Designing a minibinder against RelE

The target is the addiction module toxin RelE from Caulobacteraceae.

Target sequence: MNVIARTALEAFWTRHPAARASLTAWYAVVRHATWASFADLKLTFNSADMVGDGKVVFNVGGNNYRIVGLVGFRAKRVFILWIGTHAEYNRLDVKKL

Starting minibinder sequence: QESLADLVDGLERNLDGDTAFLEFKDLTKAQFKEVAKRAKKKKGFKSAEVERDGDTLTLRIEMSASDGVKLLKEIMDSDDLQ

Predicted structure:
Amino acid sequence: MNVIARTALEAFWTRHPAARASLTAWYAVVRHATWASFADLKLTFNSADMVGDGKVVFNVGGNNYRIVGLVGFRAKRVFILWIGTHAEYNRLDVKKL
Amino acid sequence: QESLADLVDGLERNLDGDTAFLEFKDLTKAQFKEVAKRAKKKKGFKSAEVERDGDTLTLRIEMSASDGVKLLKEIMDSDDLQ
């Protein structure tokens, strides 16, 4: 999957250095993945959830971080819409992303 | 063959302002017109800045976060017809 863009991850781990290792691992897995559907994605990331309109929430670094990505399965792309802590995600209205 | 979706270089959100900033790099004139047309149709469109770099264009768009997602979906969907 083409991940757009790595700079969003870099900006986040500059503010949250503890996230760098887990976000780097997430990026590597997604970049080498060839998901045809959400079912395929969920085989790779069992805790991922579809939250509507092509948006998928990923759990990264265990219970610490969340990524919301717009996933185009035919287009083979993941757009990073939002990255934050678990606490920030609990305050997020994902429908407004 | 590059799609418009591959030309997105940056996507940033202002959490306090509910604003998305999208950056498209290395656009041809035709690609610039297509992206600008789609962006300007969104009610949440705020501004666009263009920078010329030789034969290519960089387009920076400020818009509502929700309309930023809609623009990205439209761009991906246009690639699905090829």

All structures here are models, and every effect on binding is a computed estimate that has not been tested at the bench.

We begin with L72→I/D77→E, which is predicted to bind much more tightly than the starting design. Both mutations lie in the binder's third helix. Leucine 72 rested on target F79, and isoleucine reaches target L70 as well, plausibly fitting this hydrophobic surface better. The longer glutamate just brushes target R74, where aspartate had no steady contact. Elsewhere, binder D9 gains a salt bridge to target R77 and binder L11 settles against target F79. Neither mutation can claim the credit alone, and both enter the parent sequence, the best design so far.

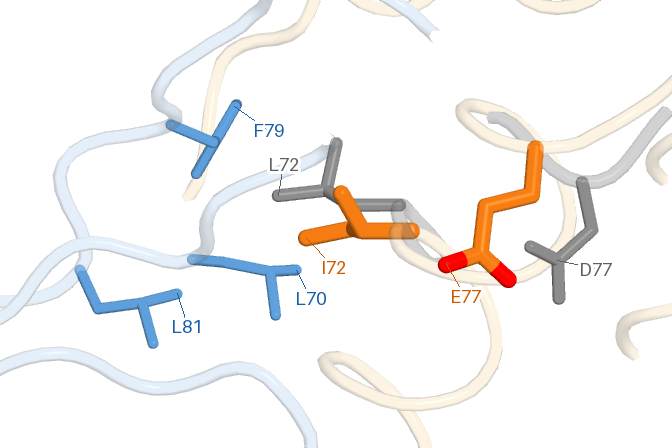
L72→I/D77→E near target L70, F79 and L81, with old side chains in gray, new ones in orange and target residues in blue. Throughout, dashed lines are the polar contacts of just the one model drawn; the discussion ignores those that don't recur across predictions.

Next comes D9→Y/D18→T, which the calculation strongly disfavors. Binder D9, in the first helix, had a hydrogen bond to target N2 and a salt bridge to target R77, while binder D18, in a loop, paired with target K96. Neither neutral replacement holds a steady contact, and the binder shifts on the target, suggesting that these charge pairs help position it. We keep the parent.

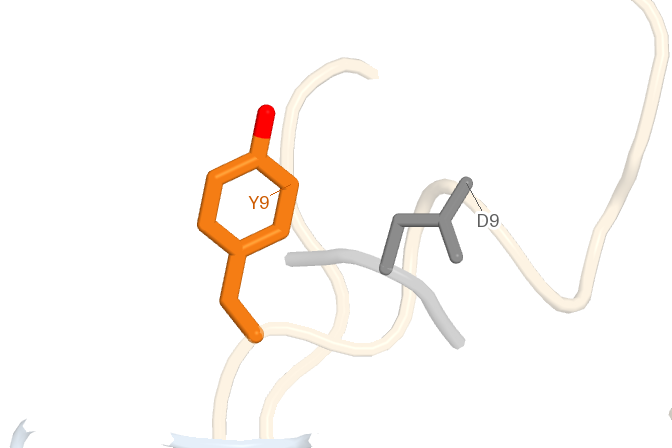
D9→Y, with the old binder laid onto the new pose and no target residue near enough to draw.

The mutant A5→S/V69→S is predicted to bind more tightly. In the third helix, valine 69 lay against target K55, L70 and L81. Serine keeps only L81 of these, but adds a hydrogen bond to the backbone of L97, the target's last residue. In the first helix, position 5 loses its backbone hydrogen bond to target R77. The new polar contact may outweigh these losses, and this becomes the parent sequence.

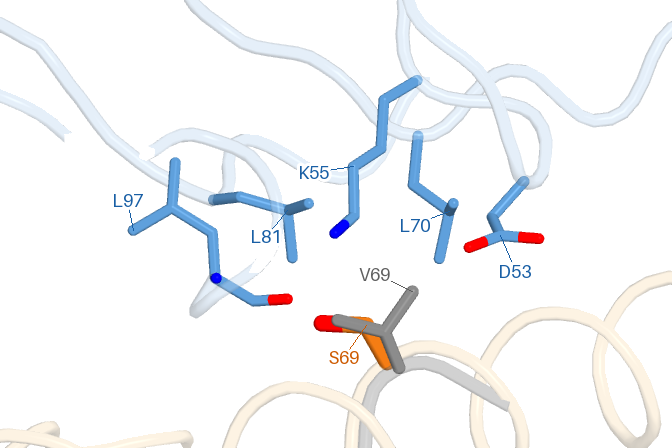
V69→S among target D53, K55, L70, L81 and L97.

L15→V/K73→L is also predicted to be advantageous. Binder position 15, in the first strand, gives up only a faint contact with target L97. Lysine 73 lay across target D53, G54 and L70, whereas leucine contacts just L70, a natural partner for a nonpolar side chain. One helical turn away, binder E77 gains hydrogen bonds to the backbone of target R74 and A75, which may contribute to the improvement. Both mutations are carried forward.

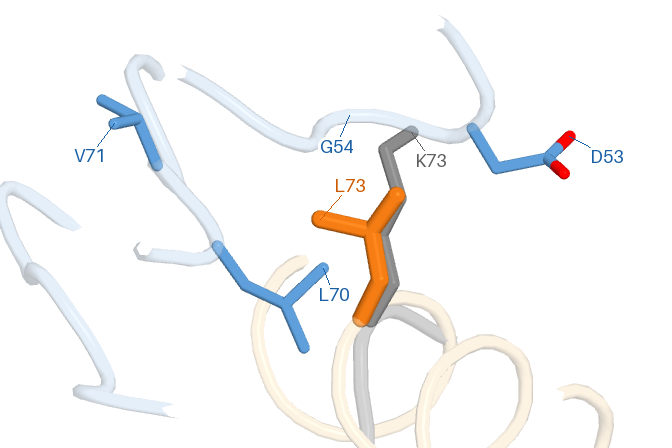
K73→L beside target D53, G54, L70 and V71.

With L11→W/D79→E, binding is predicted to be much weaker. Leucine 11, in a binder loop, sat against target F79, but the bulky tryptophan only grazes that ring and target I4. Glutamate at binder position 79 preserves the salt bridge to target R74 and adds some packing. The contacts therefore cast more suspicion on the tryptophan, and the parent stays.

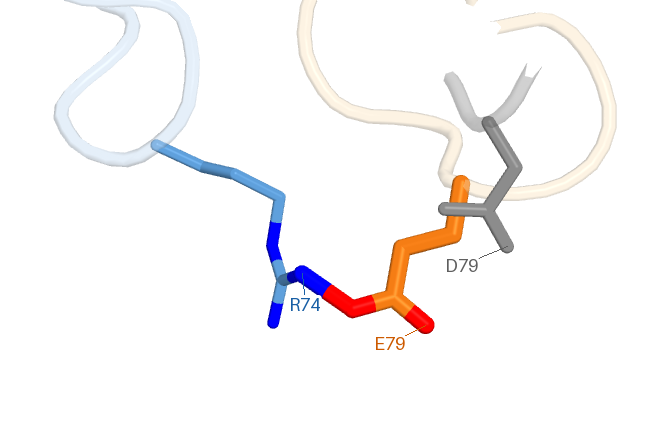
D79→E next to target R74.

K70→R/L73→F is predicted to be tolerated, with essentially no change. In the binder's third helix, arginine forms a salt bridge with target D53, which lysine hardly reached. Phenylalanine spreads over target D53 and G54 as well as L70. Extra contacts need not bring a predicted gain, and the parent is retained.

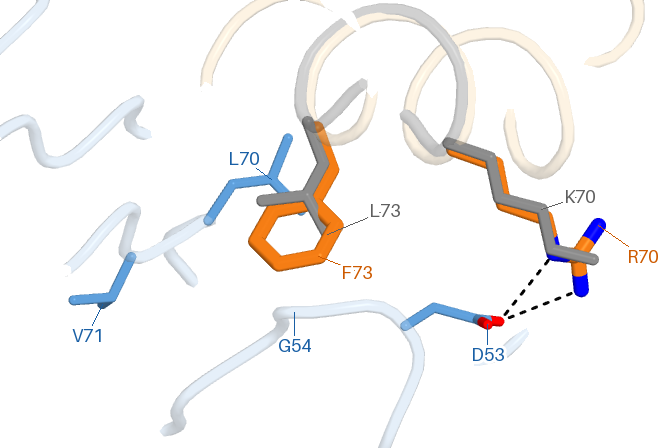
K70→R/L73→F with target D53, G54, L70 and V71.

The calculation strongly disfavors V8→E/E77→F. No reliable bound arrangement emerges, so we can only reason from the parent. There, binder V8 lightly touches target I4, R77 and F79, and binder E77 hydrogen-bonds to the target backbone at R74 and A75. Phenylalanine cannot reproduce those side-chain bonds, and a charge at position 8 may sit poorly beside nonpolar residues. Neither mutation is kept.

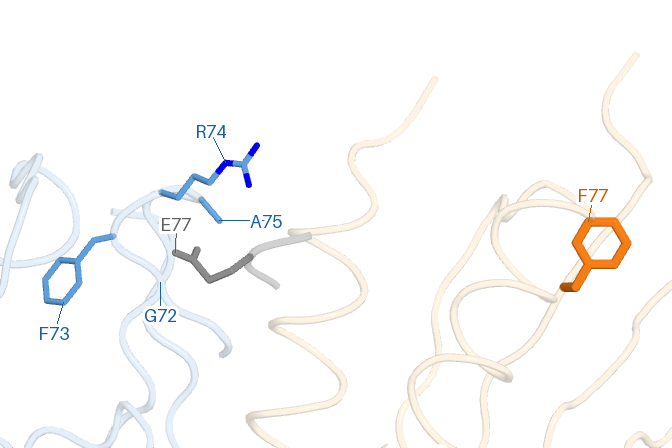
E77→F laid onto the parent's pose, near target G72, F73, R74 and A75.

For E2→K/S5→G, the prediction is weaker binding. Binder position 2 has no steady target contact with either charge. Glycine 5 actually gains a backbone hydrogen bond to target R77, so the contacts do not explain the loss. Glycine might loosen the first helix, or the charge reversal might act at a distance. The parent stands.

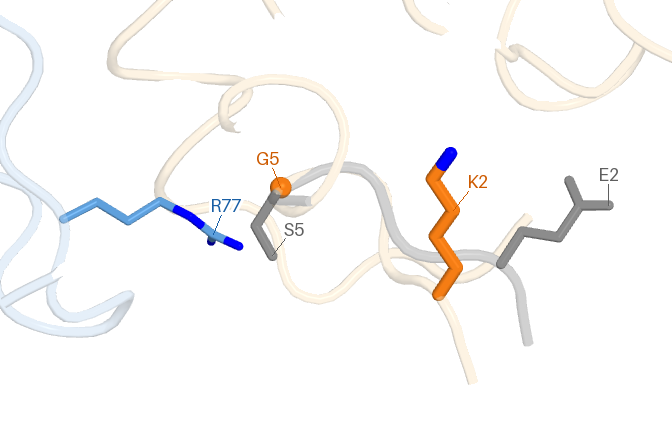
E2→K/S5→G with target R77.

D18→Q/L73→V is predicted to be damaging. Binder glutamine 18 still lies against target K96 but cannot form the salt bridge. The shorter valine 73 still meets target L70, while binder E77 loses its packing and one hydrogen bond with target R74. Either change could be responsible, and we return to the parent.

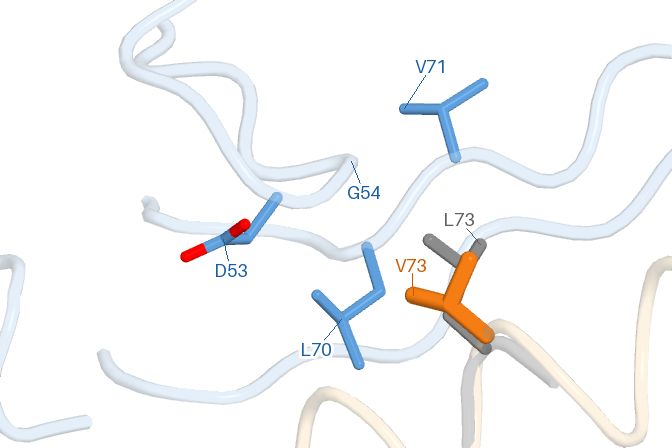
L73→V near target D53, G54, L70 and V71.

Now consider R13→K/E77→Q, which is predicted to bind more weakly. From the binder's first strand, arginine 13 lay on target F79 and L81 and hydrogen-bonded to the L81 backbone. Lysine retains only F79. Glutamine 77 keeps its contact with target G72 but loses the hydrogen bonds to R74 and A75. Even conservative substitutions seem to miss the geometry that the target's backbone requires, so the parent is unchanged.

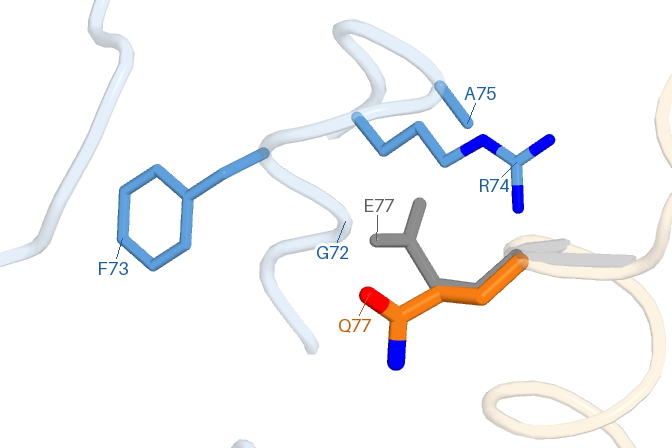
E77→Q facing target G72, F73, R74 and A75.

S5→G/L11→I is disfavored by the calculation. Binder position 5 still only skims target R77, and isoleucine 11 contacts target F79 as leucine did, so the contacts offer no clear explanation. Both mutants carrying glycine 5 have fared worse, though each has a second mutation. We leave this pair behind.

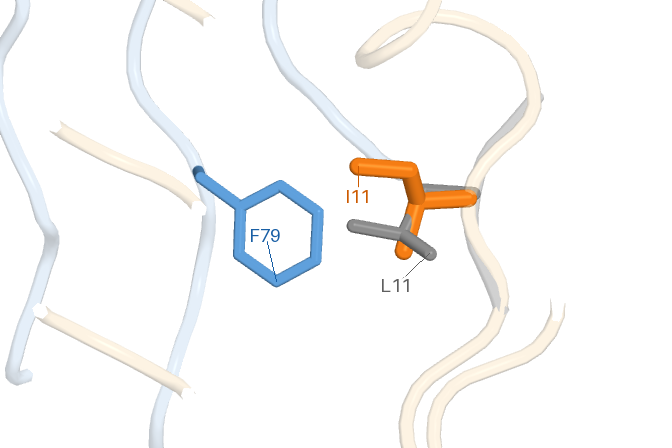
L11→I against target F79.

The mutant D6→H/V8→L is predicted to bind far more weakly. In the binder's first helix, histidine 6 gives up the salt bridge to target R77, while leucine 8 gains packing with target I4. Binder S5 picks up hydrogen bonds to target R77, but binder L73 loses target L70. The new contacts apparently cannot offset the losses, and the parent remains.

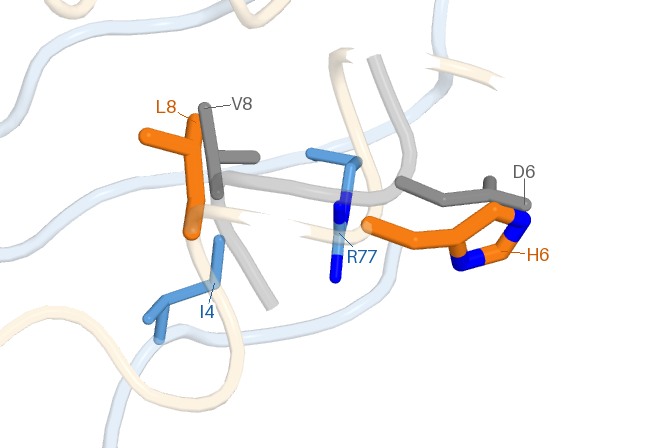
D6→H/V8→L beside target I4 and R77.

A large drop in binding is predicted for L11→Y/S66→Y. Binder tyrosine 11 contacts target L81 instead of F79, while tyrosine 66, in the third helix, lies against target K96 as serine did. Two salt bridges disappear, from binder D9 to target R77 and from binder D18 to target K96. Accommodating the rings may disturb these pairings, and neither tyrosine is adopted.

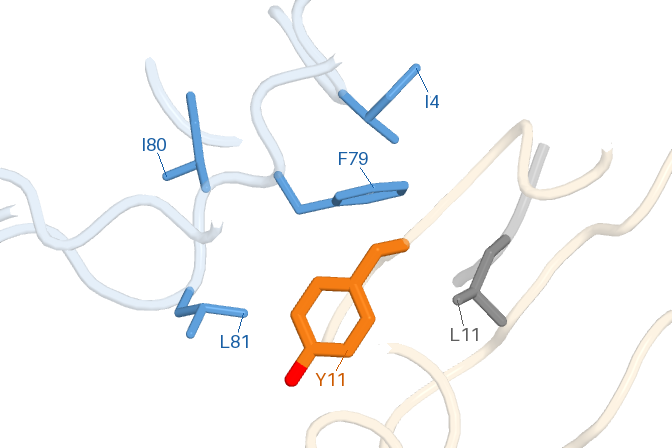
L11→Y among target I4, F79, I80 and L81.

D6→E/L11→W is predicted to be severely damaging. Glutamate preserves the charge at binder position 6 yet fails to keep the salt bridge to target R77, hinting that length matters too. Tryptophan 11 again makes only glancing contact with target I4 and F79. Two large losses with different partners strengthen the case against it. We stay with the parent.

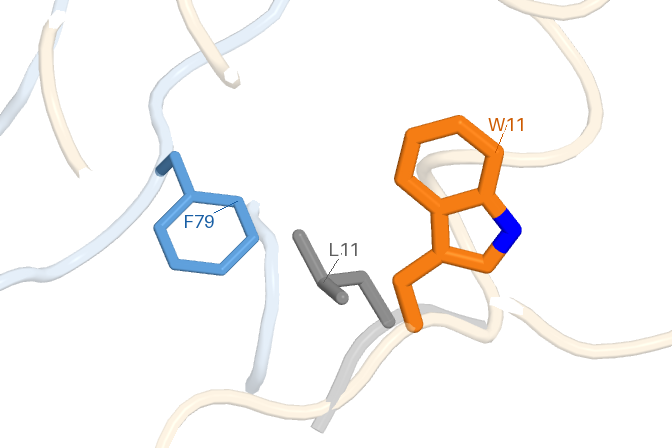
L11→W near target F79.

D9→H/L11→F is predicted to bind much more weakly. Binder histidine 9 hydrogen-bonds to target N2 and leans on I4, but the salt bridge to target R77 is gone. Phenylalanine 11 keeps target F79, while binder R13, L73 and M76 each lose a packing contact. The lost charge, the larger ring or both may be to blame, and the parent is kept.

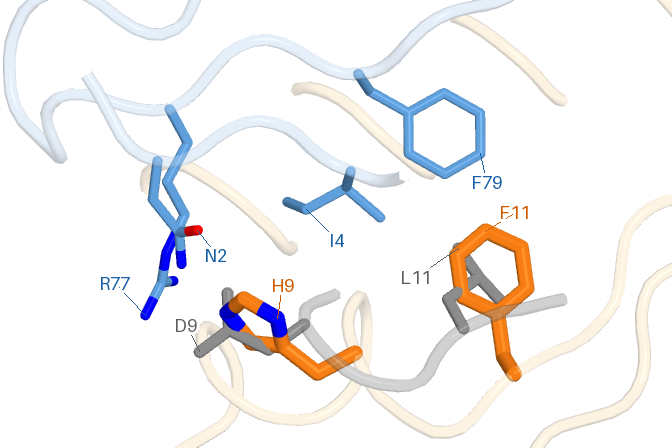
D9→H/L11→F with target N2, I4, R77 and F79.

Turning to S66→W/D79→T, we find it strongly disfavored by the calculation. Binder tryptophan 66 contacts target K95 in place of K96. In the loop after the binder's third helix, threonine 79 loses the salt bridge to target R74 and finds no other steady partner. That lost pairing is a plausible cause, although the added bulk may matter too. The parent holds.

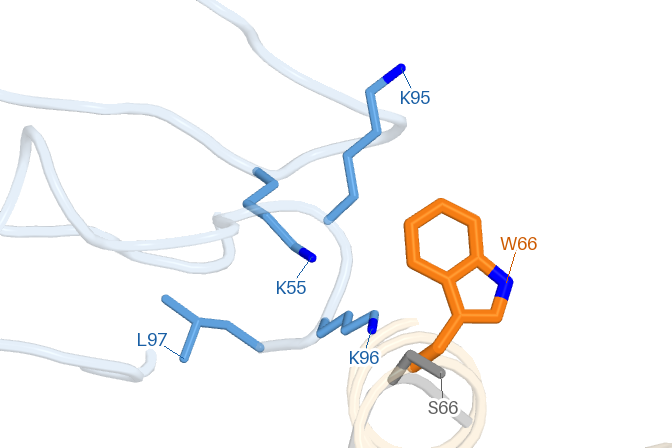
S66→W near target K55, K95, K96 and L97.

For L11→M/R13→I, predicted binding falls sharply. Both new binder side chains contact target F79, but isoleucine 13 loses the packing and backbone hydrogen bond at target L81, and binder L73 loses target L70. As with lysine at position 13, touching F79 seems insufficient, though methionine's share is unknown. Neither mutation goes forward.

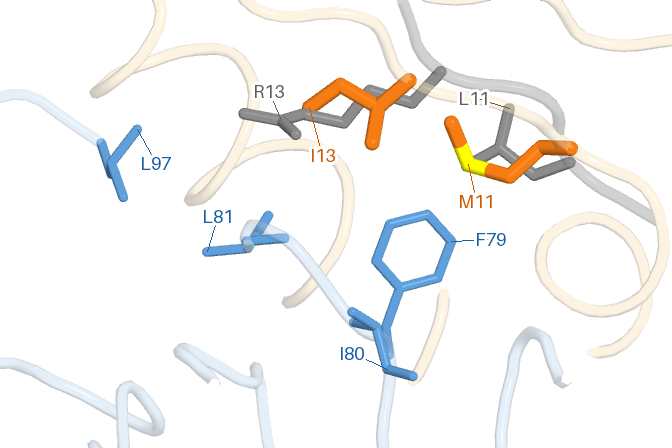
L11→M/R13→I beside target F79, I80, L81 and L97.

D18→N/I72→L is predicted to bind more weakly. Uncharged asparagine 18 in the binder makes only slight contact with target K96. Restoring binder leucine 72 keeps target F79 but loses L70, mirroring what we saw in the first mutant. Both losses could contribute, and the parent sequence is retained.

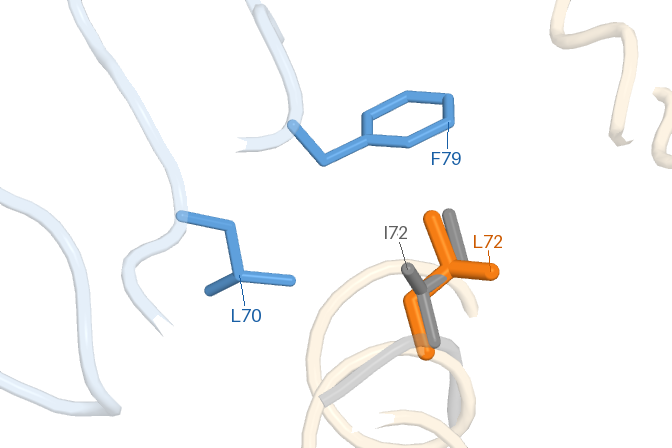
I72→L with target L70 and F79.

The best design overall is thus the fourth mutant, which carries A5→S/L15→V/V69→S/L72→I/K73→L/D77→E. It is predicted to bind much more tightly than the starting design, with a confidently modeled interface.

Final sequence: QESLSDLVDGLERNVDGDTAFLEFKDLTKAQFKEVAKRAKKKKGFKSAEVERDGDTLTLRIEMSASDGSKLILEIMESDDLQ

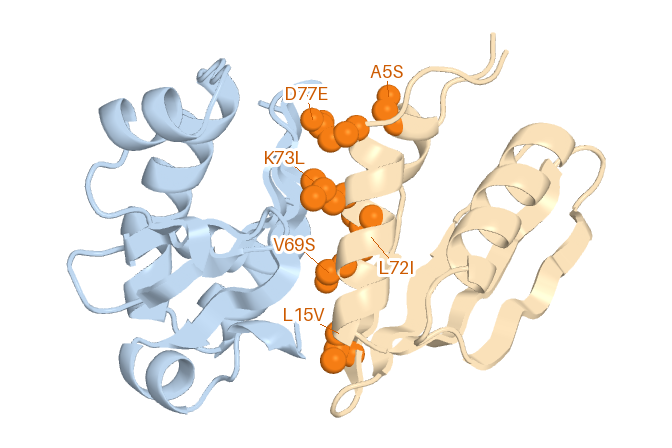
The final complex, with the target in pale blue, the binder in pale orange and side chains that differ from the start as orange spheres.

So what does this target want? Every mutation came with a partner, so the preferences at single positions are inferences. The predictions favor medium-sized nonpolar side chains over the target's strand residues L70 and F79, supplied by binder L11, I72, L73 and M76. Around this patch, they favor aspartates facing the target's positive charges: binder D6 and D9 with target R77, binder D18 with target K96, and binder D79 with target R74. They also favor side chains that reach the target's backbone, with binder R13 bonding to target L81, binder S69 to target L97, and binder E77 to target R74 and A75.

The predictions argue against neutralizing those aspartates, lengthening binder D6, or replacing binder R13 or E77, even with close relatives. In the binder, they also discourage glycine at position 5, departures from valine at 8, large rings at 66, and every substitute tried for leucine at 11, especially the aromatic ones. There appears to be more latitude at binder positions 70 and 73, where arginine and phenylalanine together are predicted to be tolerated.